The target is the bacterial antitoxin HigA-1, with this sequence: MAKKKKKQKDPSLLIHPGEILKSEFLDPMGISMYRLAKSIGVPQTRISNICLGRTSITADTALRLGKFFNMEPEFWSNLQTRYEFDLVLIENGDMLDGIETYQAA

The starting binder is a nanobody, numbered sequentially along its chain: QVQLQESGGGLVQPGGSLRLSCAASGTGQPLILLGWYRQAPGKERELVASIWRTGRADYAESVEGRFTISRDNVKNTLYLQMNSLKPEDTAMYYCRDETRMSWGQGTQVTVSS

This is the structural model for those sequences.
Amino acid sequence: MAKKKKKQKDPSLLIHPGEILKSEFLDPMGISMYRLAKSIGVPQTRISNICLGRTSITADTALRLGKFFNMEPEFWSNLQTRYEFDLVLIENGDMLDGIETYQAA
Amino acid sequence: QVQLQESGGGLVQPGGSLRLSCAASGTGQPLILLGWYRQAPGKERELVASIWRTGRADYAESVEGRFTISRDNVKNTLYLQMNSLKPEDTAMYYCRDETRMSWGQGTQVTVSS
Repeated sequence: MAKKKKKQKDPSLLIHPGEILKSEFLDPMGISMYRLAKSIGVPQTRISNICLGRTSITADTALRLGKFFNMEPEFWSNLQTRYEFDLVLIENGDMLDGIETYQAA
Repeated sequence: QVQLQESGGGLVQPGGSLRLSCAASGTGQPLILLGWYRQAPGKERELVASIWRTGRADYAESVEGRFTISRDNVKNTLYLQMNSLKPEDTAMYYCRDETRMSWGQGTQVTVSS
């Protein structure tokens, strides 16, 4: 996915994978959170919390979404991983400064 | 399984234009996110632009303002309009279905005088 460069520490540039699920899948396809949850066999609160950005897309959810949408589950896992890295760097942007890179001889 | 076929590559002079096409087939499901990548000899394949089925598009900085990605959801066809081409744009260009991680076979673009 092509992204414009963003400042690492700007929280307004964070994109939770649940926003992608809501805005690029559910809304354009006319699929409610209730229908999705029922179709993939999870509680509706799991779907609503994901879409509200409150909880992560776990491997279990990614696999269920992959089956339902006929897509690679890794699409969701990769989005989740990107979000988690970005969030950590925003909260602690200098946390890595004290770590020296391993140097072989 | 989704099949992707690129076309429209060729030899063009600096400052010229080309339009690439990518025909998608083999699936009855919507293609949610499609992208164009390129790979020059000796370099890693890099993302050039991507476009959601809703029309939201993103571009690499190196091509923004010169390239335009678009798609026809009825024909399941992805396009890349490339203007103001430079020798640095010389590469094999690939389309990709990002939700299924499927690649086309590529079309060569060569920009030289």

All structures and mutation effects here come from computation rather than experiment.

The first candidate makes two mutations in the starting nanobody, our initial template: W52F in CDR2 and R100K in CDR3. W52 rests against target I20, E24 and F75, while R100 hydrogen-bonds to the backbone of target N70. The change is predicted to hurt binding. K100 keeps the hydrogen bond, but F52 misses F75, and binder Q29 loses contact with N70. The smaller ring may be unable to span the same surface, although the two mutations' effects cannot be separated.

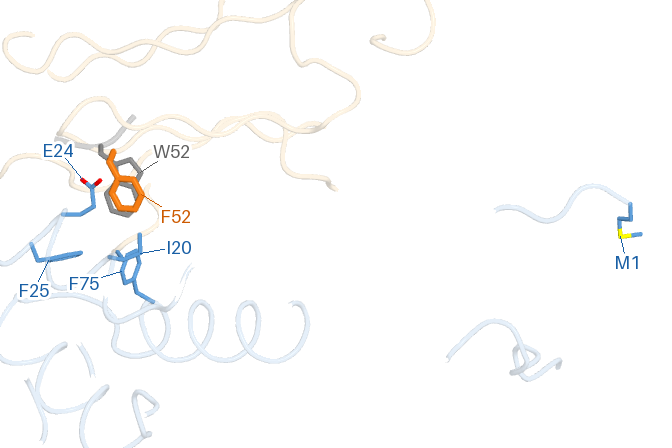
W52F near target I20, E24, F25 and F75, with the old side chain gray, the new one orange and target residues blue. Here and below, any dashes link polar atoms that lie close in one sampled model; the description keeps to bonds found in a majority of the models.

R53K changes a CDR2 arginine that has no consistent contact with the target. According to the prediction, it makes the binder worse at holding the target. Lysine keeps the charge and makes no lasting contact either, so the contacts leave this loss unexplained.

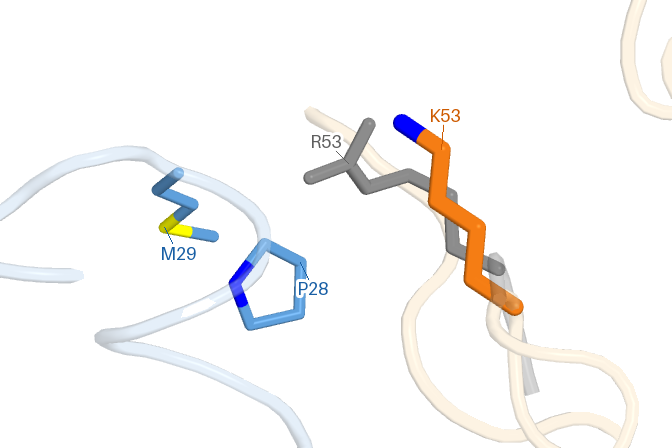
R53K beside target P28 and M29.

The next candidate combines T27Y and L33I in CDR1. T27 has no stable target contact, and L33 only grazes target F75. Relative to the template, the pair seems to strongly disfavor complex formation. Y27 finds no partner, and while I33 now meets F75, binder T99 loses it. One contact is traded for another, which hardly accounts for so large a drop.

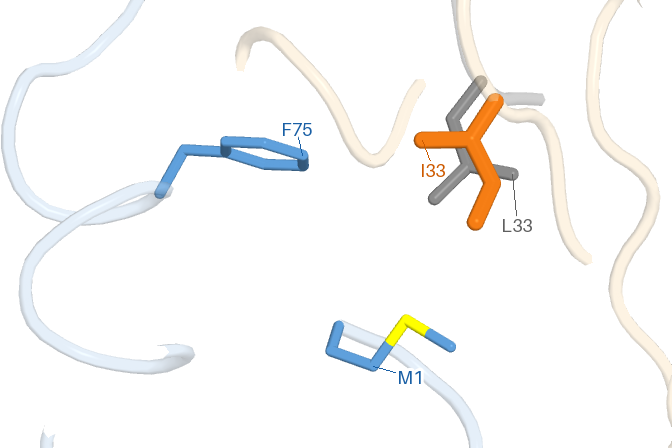
L33I with target M1 and F75.

I32V shortens a CDR1 side chain that lies against target F25 and M29. Carrying it, the binder is impaired in predicted binding. V32 keeps F25 but loses M29, and binder T54 comes away from target P28. This hydrophobic patch probably needs more reach than valine offers.

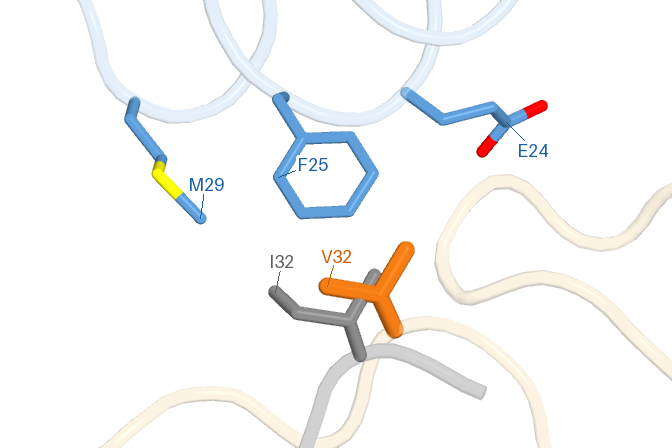
I32V with target E24, F25 and M29.

P30V and T99N come next. In CDR1, P30 brushes target M29; in CDR3, T99 contacts target M71 and F75 and forms a backbone-to-backbone hydrogen bond with E72. This is likely a much poorer binder than the template. The model cannot place it reliably on the target. Losing proline's rigidity could be responsible, as could putting a polar amide against hydrophobic residues.

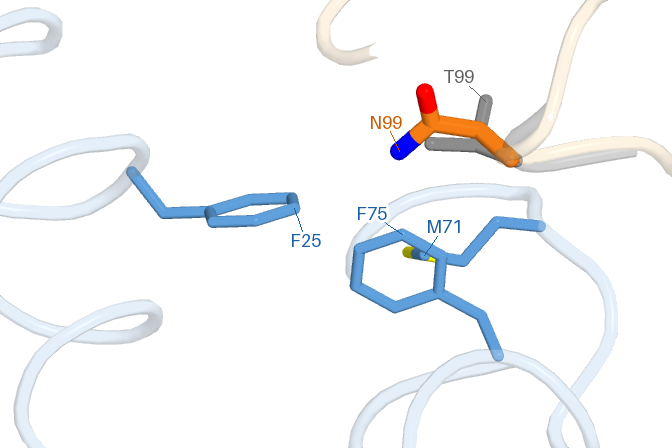
T99N with target F25, M71 and F75.

T99S and R100K together alter the CDR3 residues that hydrogen-bond to the backbone of the target's N70–E72 loop. The change is expected to weaken binding. S99 retains threonine's contacts, and K100 even adds a second hydrogen bond to N70 and a contact with M71. However, binder Q29 loses target N70 and binder T54 loses target P28, so local gains may be offset by a poorer fit elsewhere.

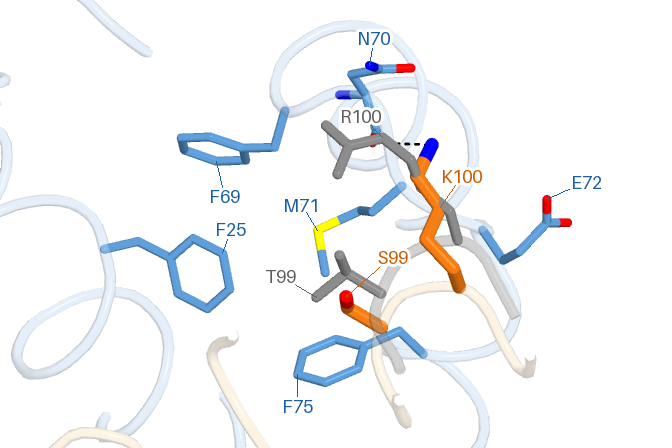
T99S and R100K with target F25, F69, N70, M71, E72 and F75.

Also in CDR3, E98M replaces a residue that skims target F75, and M101N replaces one that lies along target E72 and E74. The prediction makes this binder far worse at holding the target. M98 gets no firmer hold on F75, and N101 only brushes E72. Binder T99 loses its backbone bond to E72, and binder T54 loses P28. A short polar residue at 101 may leave the loop unsupported, though E98M could contribute too.

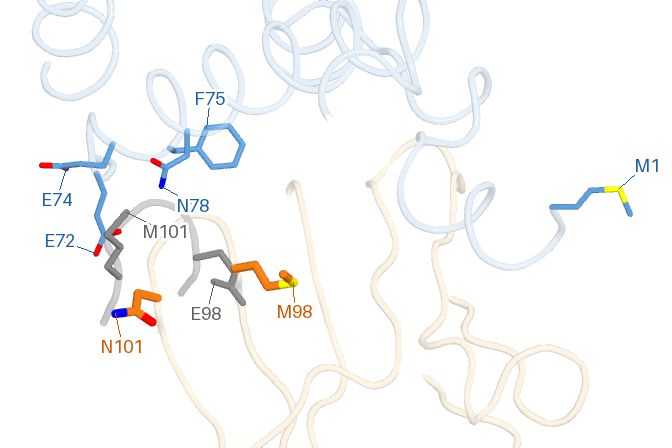
M101N and E98M with target M1, E72, E74, F75 and N78.

Another candidate pairs W52F with M101R, changing the tryptophan on target I20, E24 and F75 and the methionine on target E72 and E74. In the model, the pair seems to heavily disfavor complex formation. No dependable binding arrangement emerges. Arginine might look like a natural partner for two glutamates, but alongside W52F it shows no sign of helping.

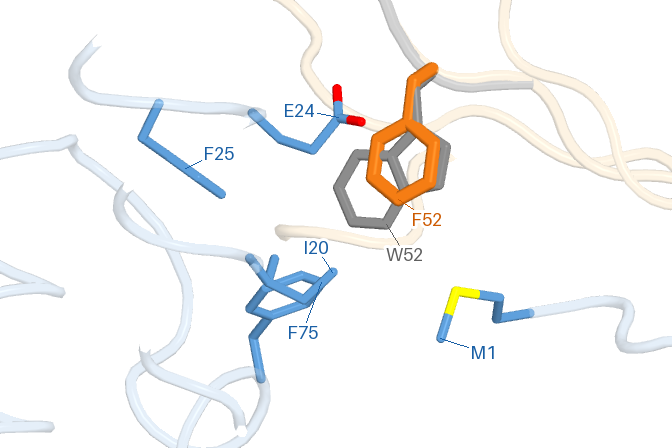
W52F, overlaid on the template's pose, with target M1, I20, E24, F25 and F75.

D58L replaces a CDR2 aspartate that does not regularly meet the target. With it, the binder is essentially unchanged in predicted binding. L58 also stays clear of the target, which probably explains why removing a charge matters so little.

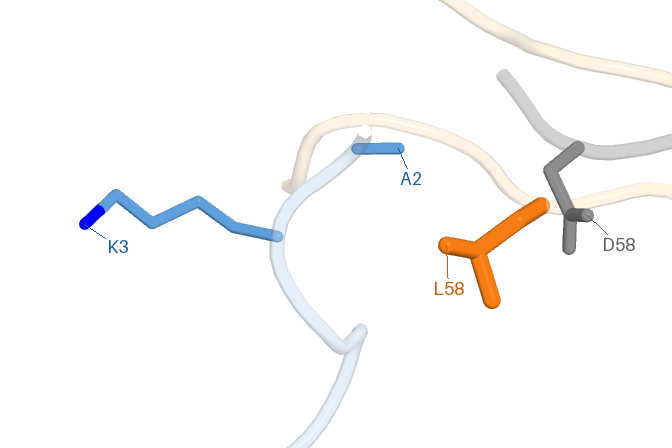
D58L with target A2 and K3.

D58I, at that same non-contacting position, is then combined with W52F, which replaces the tryptophan spanning target I20, E24 and F75. The result is likely a poorer binder than the template. The pose shifts, I58 grazes target R82, and binder R56 gains a salt bridge to target E19. Meanwhile F52 misses F75, and binder Q29, T54 and T99 lose, respectively, their N70 contact, P28 contact and E72 backbone bond. Since leucine is tolerated at 58, W52F is the likelier cause, though isoleucine could behave differently.

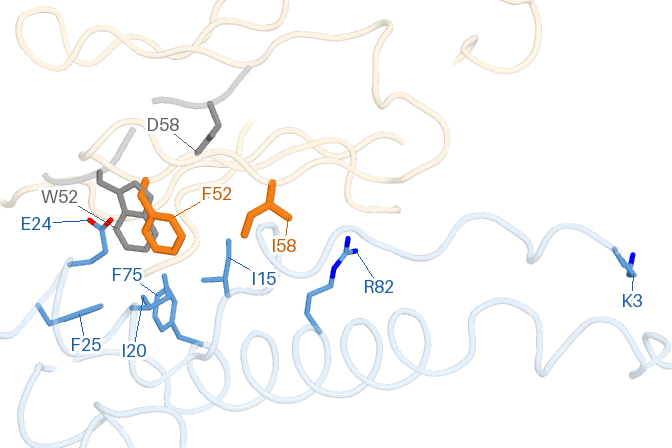
W52F and D58I with target K3, I15, I20, E24, F25, F75 and R82.

S50M enlarges a CDR2 residue with no persistent target contact. The change is computed to be about neutral for binding. Methionine finds no steady partner either, so the extra bulk apparently adds nothing to the interface.

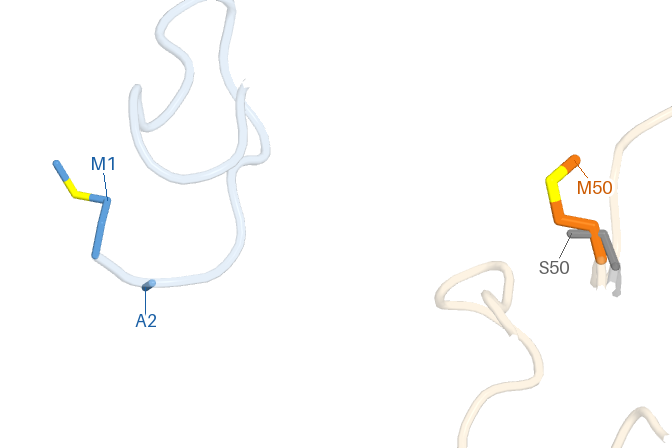
S50M with target M1 and A2.

The template is still the starting sequence when L33Y and R53I are tried together. L33 just reaches target F75, and R53 has no lasting partner. According to the prediction, they make the binder better at holding the target. Y33 now sits against F75, and I53 takes over the contact with target P28 from binder T54. An aromatic ring plausibly suits the phenylalanine, and a nonpolar side chain the proline, but neither mutation can be credited alone. This candidate becomes the template.

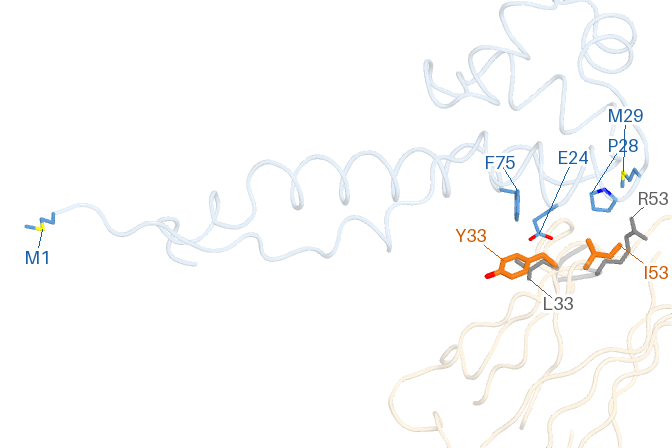
L33Y and R53I with target M1, E24, P28, M29 and F75.

W52Q and R100T replace the ring on target I20, E24 and F75 and the arginine bonded to the backbone of target N70. Relative to the new template, they seem to greatly disfavor complex formation. The model finds no trustworthy placement. Glutamine lacks tryptophan's broad nonpolar face and threonine lacks arginine's reach, so two anchors may be lost at once.

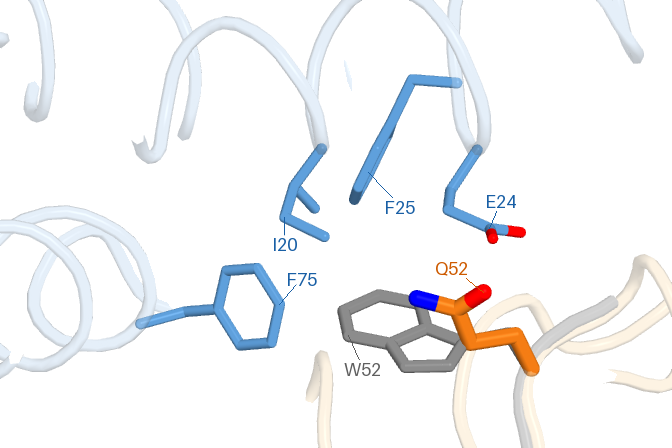
W52Q, overlaid on the template's pose, with target I20, E24, F25 and F75.

M101F changes only the CDR3 methionine lying along target E72 and E74. Carrying it, the binder is improved in predicted binding. F101 keeps both contacts and adds target F75. Despite the acidic neighbors, this site seems to reward a nonpolar ring that can cover the glutamates' carbon chains and reach the phenylalanine. M101F joins the template.

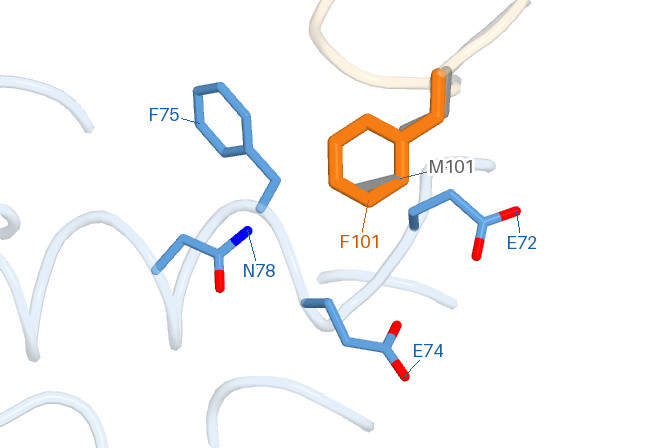
M101F with target E72, E74, F75 and N78.

W52Y and F101W exchange two aromatic residues that both contact target F75, with W52 also covering I20 and E24, and F101 covering E72 and E74. This is likely a far poorer binder than the template. Its position on the target is too uncertain to read contacts from. Being aromatic is apparently not enough, and ring size or shape may matter at either site.

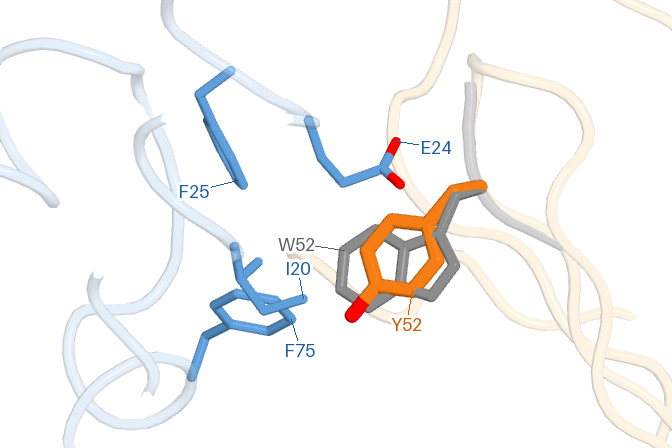
W52Y, overlaid on the template's pose, with target I20, E24, F25 and F75.

I32F enlarges the CDR1 isoleucine, which in the current template contacts target E24 and F25. The change is predicted to help binding. F32 gives up E24 but lies against F25, M29 and F69, a hydrophobic cluster on the target's helices. Together with the loss seen for valine, this suggests that filling the patch pays off. I32F is carried into the template.

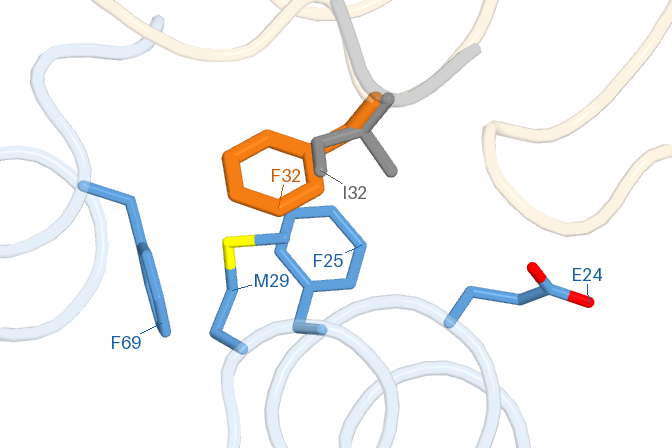
I32F with target E24, F25, M29 and F69.

F32Y adds a hydroxyl to that ring on target F25, M29 and F69, while R56S shortens a CDR2 arginine that now only skims target I15, E19, I20, S23 and E24. The prediction has the binder worse at holding the target. Y32 keeps the ring's contacts and adds a hydrogen bond to the F69 backbone, while S56 merely grazes E24. Binder W52 gains target F25 and binder T54 regains P28, but binder P30 and I53 lose M29 and P28, respectively. Burying the hydroxyl may cost more than its bond returns, or a positive charge near the glutamates may be missed.

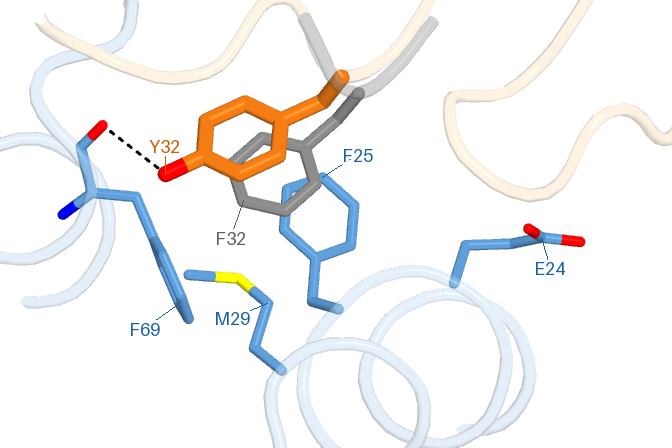
F32Y with target E24, F25, M29 and F69.

The best design carries I32F, L33Y, R53I and M101F. It is predicted to bind far better than the start, with a confidently modelled interface. Its sequence is: QVQLQESGGGLVQPGGSLRLSCAASGTGQPLFYLGWYRQAPGKERELVASIWITGRADYAESVEGRFTISRDNVKNTLYLQMNSLKPEDTAMYYCRDETRFSWGQGTQVTVSS

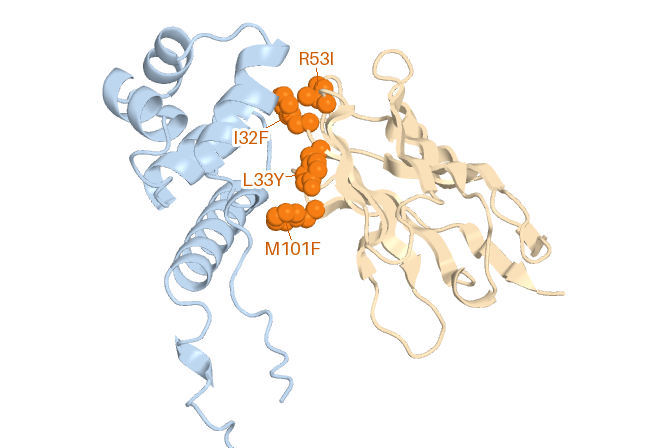
The final complex, with the target pale blue, the binder pale orange and the side chains that differ from the start as orange spheres.

For this target, the predictions favor covering hydrophobic surface with well-fitted rings. The clearest gains come from phenylalanine at binder position 32, against target F25, M29 and F69, and at 101, against E72, E74 and F75. Binder Y33 on target F75 and I53 on P28 are favored as a pair. W52 is best kept, as every candidate that replaces it fares worse, though always with a second mutation present.

Around this core, the favored design retains binder Q29 and P30 against target N70 and M29, and hydrogen bonds from binder T54 to target E24 and from T99 and R100 to the backbone of the N70–E72 loop. Added hydrophobicity at binder positions 50 and 58 brings no predicted benefit. The predictions argue against shrinking position 32 and, less directly, against polar or charged residues at 101 and against gaining a hydrogen bond or salt bridge at the expense of existing packing.